# Interface mutations in a nanobody designed against a Lachnospiraceae DUF3006 domain-containing protein

Target (DUF3006 domain-containing protein, possibly a single domain of it): MNIAEGTMAVIDRIEDGIVTVELEDETIVHWKKEEMPEGIKEGYVLCYQKGQWVIDMAAYEKRKREIEEMLFDFFD

Starting nanobody (VHH): QVQLVESGGGLVQAGGSLRLSCAASGSLDNINTMGWYRQAPGKERELVAAILSNGRTKYADSVKGRFTISRDNAKNTVYLQMNSLKPEDTAVYYCNFLEIDLRRINPTIESYWGKGTPVTVSS

This is the structural model for those sequences.
């Protein structure tokens, strides 16, 4: 599969040496753990840059804050 | 599947205190919001207090200054300390748990409710 520069994904699952990710278009793809950066966790955000997935902690934290605000607004 | 176990309700004199607890089982270690609603006979269920996993809180105006919501994230447990209770606080109190799974690009909010714990405040 050809992944475009700057593509965002979230980590769905890490098990048995396979990392399952959901791309921003909701496509599910599988990668070998060896092809992933160190320190990945389920729920982390990845960005595809120069042929590699890199962890985007700023995007992860921003996403968490936006979701927390949406949840807070859910309460009347 | 998340299951909620409520405790701490009962009968108390006006001016008294109660502490409600609600433990969530089977939940993820991810973002969630826990809260308390109440429903008196013949009335609609209303929010009492809510607390996000980041510690941010929300209270109904009628309970501000008297009730305190808190949580223990390690135990997935929410507490409602109810002080200076009034007969108007008499209701069934329901624990609510909202969960978000960050492992999806478009996460869904899942909502779970406890069975309710009755609180009666006598004059």
């Amino acid at each position: 599969m050809n992944i475009a520069e700057g593509t965002m994904a979230v980590i769905d699952r890490i098990e048995d040496g396979i990392v399952t990710v959901e791309l921003e278009d909701e496509t599910i793809v599988h990668w070998k753990k060896e092809e992933m950066p160190e320190g990945i966790k389920e729920g982390y955000v990845l960005c595809y840059q120069k042929g590699q997935w890199v962890i985007d902690m700023a995007a992860y934290e921003k996403r968490k804050r936006e979701i927390e605000e949406m949840l807070f607004d859910f309460f009347d | 599947q998340v299951q909620l176990v409520e405790s701490g309700g009962g009968l108390v004199q006006a001016g008294g205190s109660l502490r409600l607890s609600c433990a969530a089982s089977g939940s993820l270690d991810n973002i969630n919001t826990m809260g308390w609603y109440r429903q008196a006979p013949g009335k609609e269920r209303e929010l009492v207090a809510a607390i996000l996993s980041n510690g941010r809180t929300k209270y109904a105006d009628s309970v501000k200054g008297r009730f305190t919501i808190s949580r223990d994230n390690a135990k997935n447990t929410v507490y409602l300390q109810m002080n200076s209770l009034k007969p108007e606080d008499t209701a069934v109190y329901y624990c609510n748990f909202l969960e978000i799974d960050l492992r999806r690009i478009n996460p869904t909010i899942e909502s779970y409710w406890g069975k309710g714990t009755p609180v009666t405040v006598s004059s």

The site combined a helical face of the target, spanning Tyr60 to Phe75, with an acidic patch of strands and loops bearing Asp12, Glu22, Glu24, Glu26 and Glu42. In the starting design, all three CDRs and two framework residues met the helical face, while CDR3 also reached the acidic patch.

All structures and effects on binding described here were computed, not measured. Residues are numbered sequentially along each chain, not by an antibody scheme. Every mutation was made in the nanobody, on the best design so far, called the current lead.

## Trial 1: Leu98Tyr

Leu98Tyr was expected to leave the complex about as stable as in the starting design. In CDR3, Leu98 had rested against target Leu71, Phe74 and Phe75, and tyrosine kept Leu71 and Phe75 but lost Phe74. This hydrophobic patch apparently accepted an aromatic ring without rewarding it, and the starting design remained the lead.

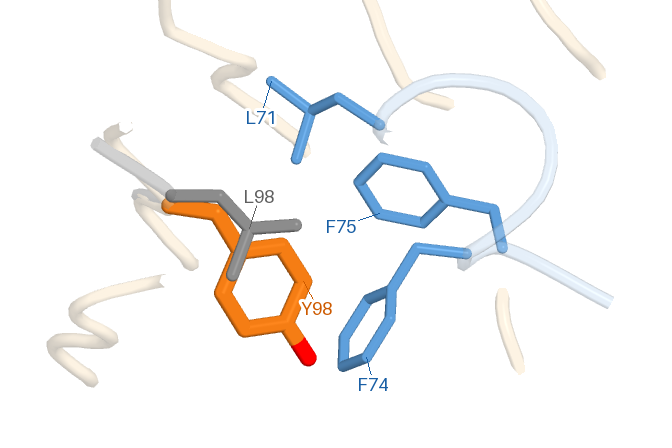
Leu98Tyr beside target Leu71, Phe74 and Phe75, with the old side chain gray, the new one orange and target residues blue, as in all close-ups. In every panel, a dashed line is a polar contact in that particular model; some don't hold up in repeat predictions, and the text doesn't count them.

## Trial 2: Leu52Ile

With Leu52Ile in the sequence, predicted affinity was essentially unchanged. Leu52 in CDR2 had touched target Glu68 and Phe72, whereas isoleucine touched only Phe72. The hydrogen bond to target Glu68 passed from nanobody Asn54 to Ser53, so neighboring residues may have compensated. The mutation was not kept.

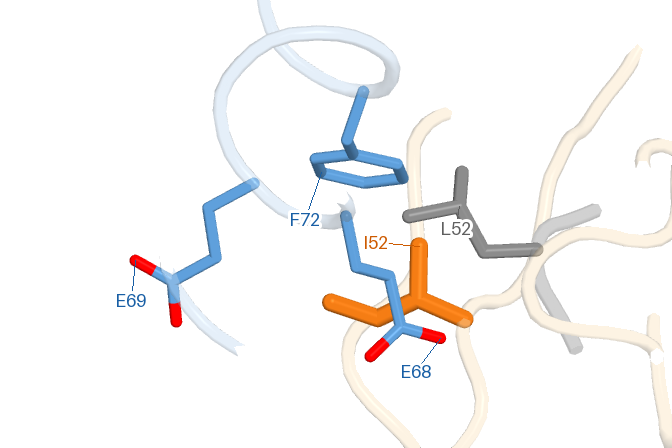
Leu52Ile with target Glu68, Glu69 and Phe72.

## Trial 3: Ala50Val + Arg104Gly + Ile109Leu

Modelled binding by the Ala50Val + Arg104Gly + Ile109Leu variant resembled that of the current lead. Val50 in CDR2 and Leu109 in CDR3 preserved the contacts with target Phe75 and Leu71, respectively. Glycine at CDR3 position 104 gave up a salt bridge to target Asp12 but retained the backbone hydrogen bond to target Arg63. That salt bridge therefore seemed dispensable here, unless the other mutations offset its loss. The lead did not change.

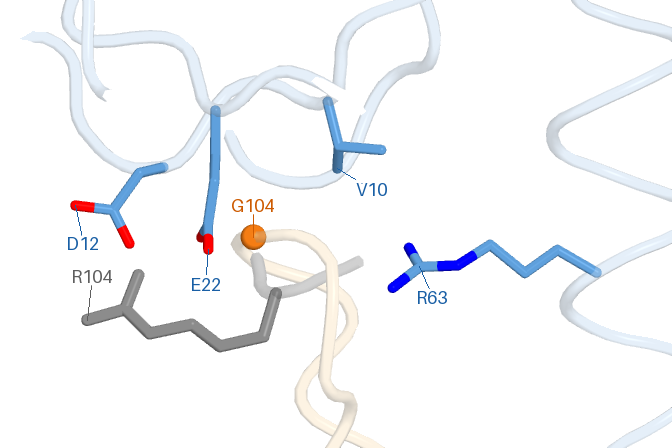
Arg104Gly with target Val10, Asp12, Glu22 and Arg63.

## Trial 4: Glu99Gln

Glu99Gln was expected to strengthen the complex. Neither residue at this CDR3 position made a lasting contact with the target, so direct contacts did not explain the gain. Elsewhere, nanobody Leu52 reached target Leu71, and Ile105 exchanged target Leu23 for Glu26. Removing a negative charge from a loop facing an acidic surface may have eased longer-range repulsion. This variant became the current lead.

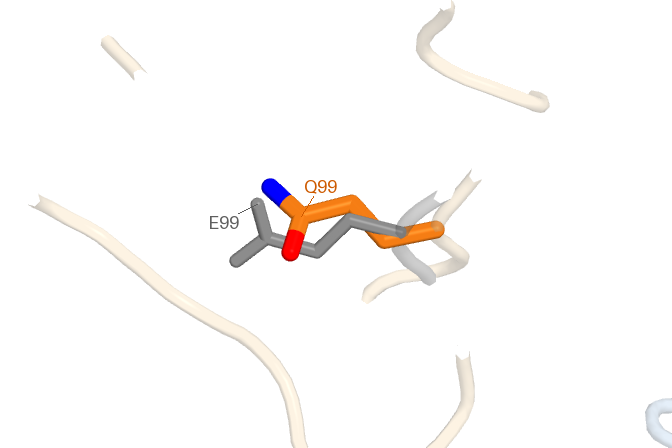
Glu99Gln, with no target residue near enough to be drawn.

## Trial 5: Arg56Asn + Leu98Phe + Leu102Phe

Once Arg56Asn + Leu98Phe + Leu102Phe was introduced, computed affinity was lower. Asn56 in CDR2 still lay against target Phe72 but lacked the arginine's salt bridge to Glu69. In CDR3, Phe98 kept the leucine's partners, while Phe102 added packing against target Arg63 to the contacts with Tyr60 and Ile67. The lost salt bridge was a plausible cause, although strain from the bulkier rings could not be excluded. The set was discarded.

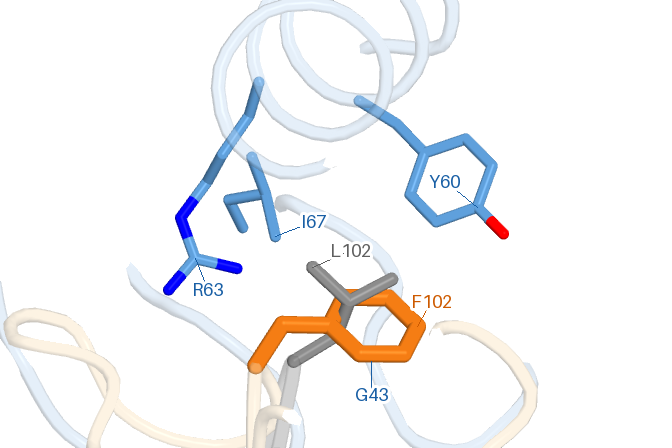
Leu102Phe with target Gly43, Tyr60, Arg63 and Ile67.

## Trial 6: Ile100Leu

Predicted binding by the Ile100Leu variant trailed that of the current lead. Both isomers at this CDR3 position contacted target Ile67 and Leu71, but nanobody Arg104 and Ile105 lost packing against target Asp12 and Glu26, respectively. Isoleucine branches at the β-carbon and restricts the backbone more than leucine does, which may have helped to position the loop. Ile100 was retained.

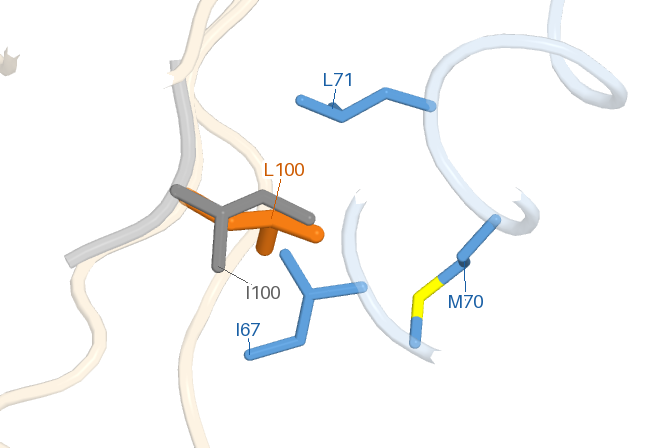
Ile100Leu with target Ile67, Met70 and Leu71.

## Trial 7: Arg103Leu + Ile109Asp

Arg103Leu + Ile109Asp was expected to weaken the complex severely. Arg103 in CDR3 had lain against target Asp12 and Glu42, forming a salt bridge with the latter, and Ile109 had covered target Leu71 and Phe74. The variant could not be placed reliably on the target, so its contacts were unknown. Either removing a positive charge from the acidic patch or bringing a carboxylate to the hydrophobic one could have been responsible. Neither mutation was kept.

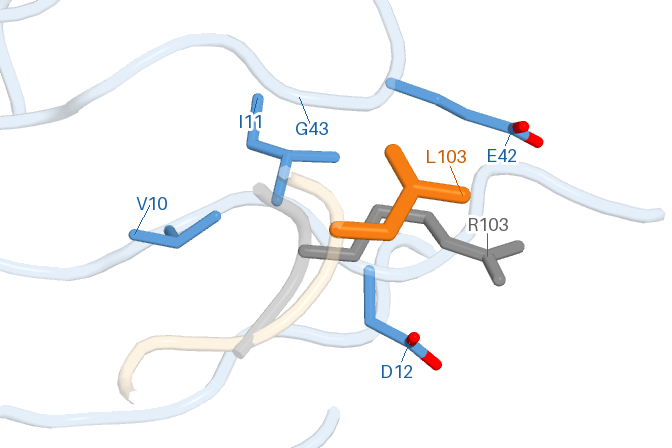
Arg103Leu with target Val10, Ile11, Asp12, Glu42 and Gly43.

## Trial 8: Arg103Thr + Arg104Glu

With Arg103Thr + Arg104Glu in place, predicted affinity fell. Thr103 still touched target Asp12 and Glu42, but without a salt bridge. Glu104 kept the backbone hydrogen bond to target Arg63 and lost the salt bridges that Arg104 made to Asp12 and Glu22 in the current lead. Replacing two positive charges with a neutral and a negative one probably suited the acidic patch poorly, and the pair was dropped.

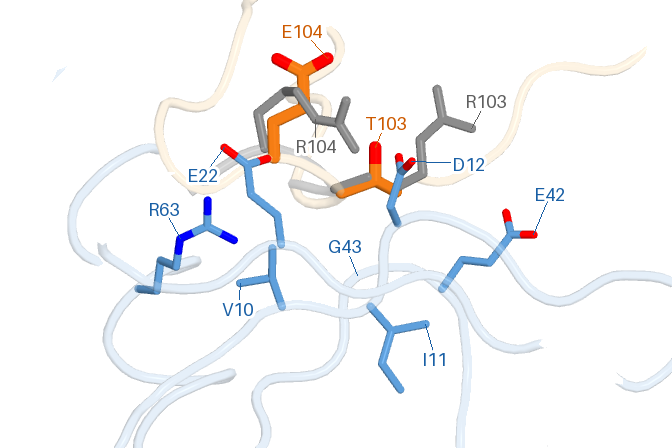
Arg103Thr + Arg104Glu with target Val10, Ile11, Asp12, Glu22, Glu42, Gly43 and Arg63.

## Trial 9: Thr33Trp + Ile105Arg + Asn106Tyr

Modelled binding by the Thr33Trp + Ile105Arg + Asn106Tyr variant fell far short of the current lead's. Trp33 in CDR1 added target Leu71 to the contact with Phe75, but nanobody Ala50 lost its own contact with Phe75. In CDR3, Arg105 gained a hydrogen bond to the target's Glu24 backbone while giving up packing against Val10, Glu22 and Glu26. Tyr106 touched target Glu26 without the asparagine's hydrogen bond. The three larger side chains may have disturbed a close fit, though none could be blamed individually. All were discarded.

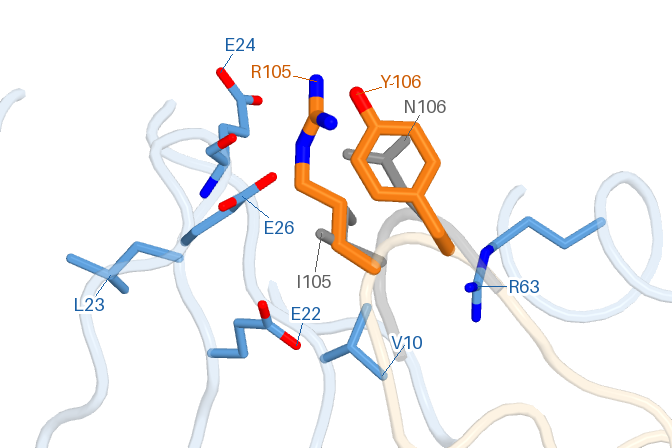
Ile105Arg + Asn106Tyr with target Val10, Glu22, Leu23, Glu24, Glu26 and Arg63.

## Trial 10: Ile100Leu + Arg103Glu

Ile100Leu + Arg103Glu was expected to destabilize the complex greatly. Leu100 again met target Ile67 and Leu71. Glu103 placed a negative charge close to target Asp12 and Glu42, and neighboring Arg104 lost its salt bridge to Asp12. Because Ile100Leu alone had cost less, the additional loss pointed to the charge reversal, most likely through repulsion. The lead stood.

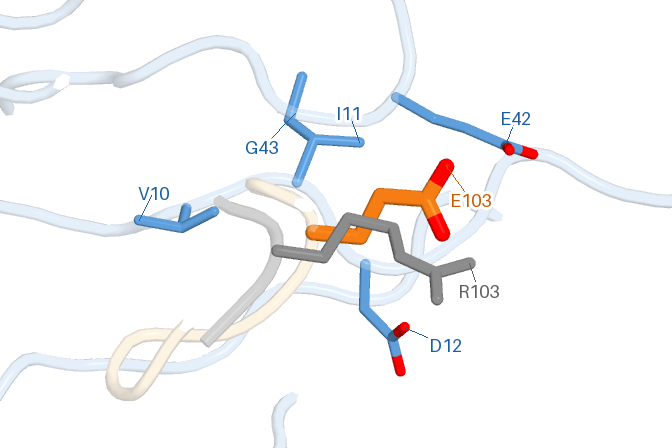
Arg103Glu with target Val10, Ile11, Asp12, Glu42 and Gly43.

## Trial 11: Leu102Thr + Arg104Leu + Ile105Leu

Once Leu102Thr + Arg104Leu + Ile105Leu was in the sequence, computed affinity was much lower. The shorter Thr102 kept target Ile67 but no longer reached Tyr60, and Leu104 could form neither of the arginine's salt bridges. Leu105 lost contact with target Glu26 and the backbone hydrogen bond to Arg63. Several losses thus coincided in one stretch of CDR3, and the variant was set aside.

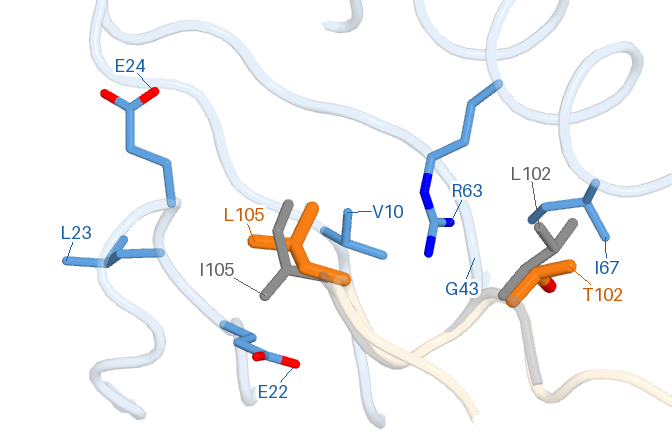
Leu102Thr + Ile105Leu with target Val10, Glu22, Leu23, Glu24, Gly43, Arg63 and Ile67.

## Trial 12: Leu102Thr + Ile105Leu

Predicted binding by the Leu102Thr + Ile105Leu variant lagged far behind that of the current lead. Thr102 again missed target Tyr60, while Leu105 lay against target Val10, Leu23 and Glu24 with neither of the backbone hydrogen bonds to Glu22 and Arg63. The preceding trial's large loss therefore did not require removal of Arg104. Reduced hydrophobic bulk at 102, lost β-branching at 105, or both may have unseated the loop. The pair was not kept.

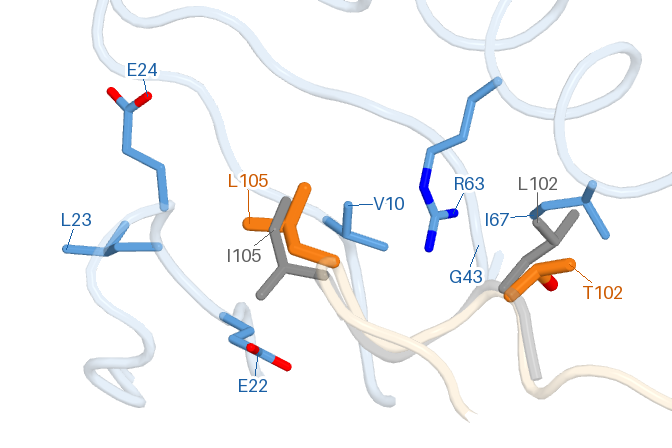
Leu102Thr + Ile105Leu with target Val10, Glu22, Leu23, Glu24, Gly43, Arg63 and Ile67.

## Trial 13: Ile100Val + Ile105Val

Ile100Val + Ile105Val was expected to stabilize the complex. Val100 preserved the contacts with target Ile67 and Leu71. Val105 kept target Val10, Glu22 and Glu24 and the backbone hydrogen bond to Glu22, but lost Glu26 and the bond to Arg63. Nanobody Ile109 newly reached target Met70, although other contacts disappeared, so the contacts alone did not account for the gain. Unlike leucine, valine retains β-branching, and it may have held the loop's shape with less bulk. Both mutations entered the current lead.

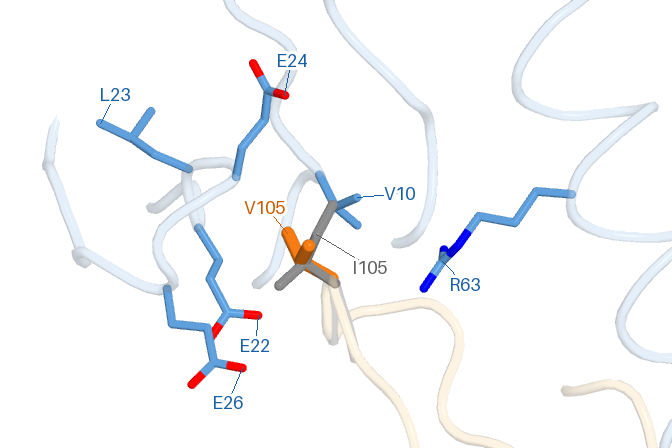
Ile105Val with target Val10, Glu22, Leu23, Glu24, Glu26 and Arg63.

## Trial 14: Asp29Ser + Thr57Ile + Thr108Ser

With Asp29Ser + Thr57Ile + Thr108Ser present, predicted affinity stayed about the same. Positions 29 in CDR1 and 108 in CDR3 had no persistent target contact before or after, and either residue at CDR2 position 57 only grazed target Phe72. Their peripheral locations probably explained the indifference. The lead was unchanged.

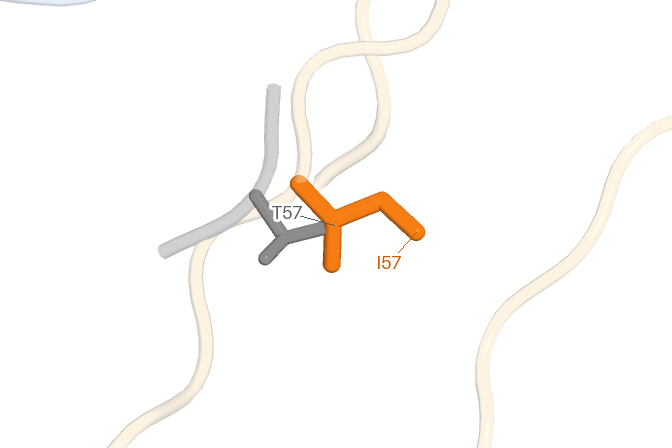
Thr57Ile, with no target residue within drawing range.

## Trial 15: Ala50Asp + Leu98Tyr + Ile109Leu

Modelled binding by the Ala50Asp + Leu98Tyr + Ile109Leu variant was weaker than that of the current lead. Asp50 lost the alanine's contact with target Phe75, and Tyr98 lost Phe74. Leu109 only brushed target Leu71 and Phe74, where isoleucine had covered both along with Met70. Since the latter two mutations had appeared in neutral variants of the starting design, suspicion fell on the carboxylate near Phe75, though cumulative loss of packing was also possible. The set was dropped.

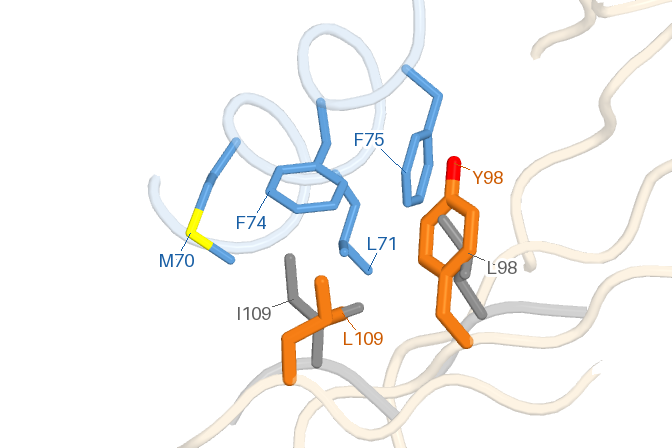
Leu98Tyr + Ile109Leu with target Met70, Leu71, Phe74 and Phe75.

## Trial 16: Ile31Val + Thr57Ile + Ser111Glu

Ile31Val + Thr57Ile + Ser111Glu was expected to strengthen the complex. Val31 in CDR1 kept target Lys64 but released Ile67 and Glu68, while nanobody Leu102 gained contacts with Lys64 and Ile67. Ile57 remained marginal to target Phe72, and Glu111 in CDR3 lightly touched Phe74, whereas serine had made no steady contact. The smaller Val31 may have made room for Leu102, but no variant isolated that effect. All three mutations were carried forward.

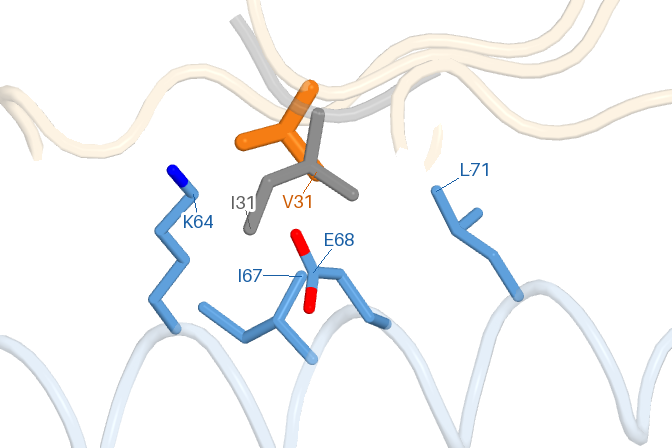
Ile31Val with target Lys64, Ile67, Glu68 and Leu71.

## The final design

The best design carried Ile31Val + Thr57Ile + Glu99Gln + Ile100Val + Ile105Val + Ser111Glu. Its predicted binding was far stronger than that of the starting nanobody, and its interface was modelled with confidence.

Final nanobody: QVQLVESGGGLVQAGGSLRLSCAASGSLDNVNTMGWYRQAPGKERELVAAILSNGRIKYADSVKGRFTISRDNAKNTVYLQMNSLKPEDTAVYYCNFLQVDLRRVNPTIEEYWGKGTPVTVSS

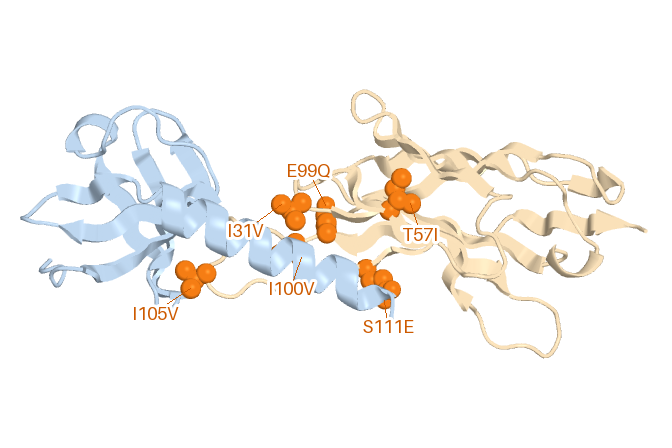
The whole final complex, with the target pale blue, the nanobody pale orange and side chains that differ from the start as orange spheres.

## What the predictions favored against this target

On the helical face, the predictions favored nonpolar cover for target Ile67, Met70, Leu71, Phe72, Phe74 and Phe75. Nanobody Leu98, Val100, Leu102 and Ile109 supplied it from CDR3, joined by Thr33, Tyr37, Leu47, Ala50 and Leu52. Along the edge, nanobody Asn54, Arg56 and Lys58 paired with target Glu68, Glu69 and Asp76, respectively.

At the acidic patch, the favored arrangement was arginine at 103 against target Glu42, neutral glutamine at 99, and Asn106 hydrogen-bonded to target Glu26. The side chain of Arg104 appeared more negotiable. The backbone of nanobody residues 102, 104 and 105 bonded to target Arg63, and that of 105 also to Glu22. Compact, β-branched residues suited positions 100 and 105, with the valine pair predicted to be best.

The predictions argued against leucine at 100 and glutamate at 103. Less directly, because they were tested only in combinations, they disfavored other replacements of Arg103, leucine or arginine at 105, threonine at 102, and aspartate at 50 or 109. No variant with an added aromatic ring improved predicted binding, whereas the gains came with less bulk or one fewer negative charge near the acidic patch.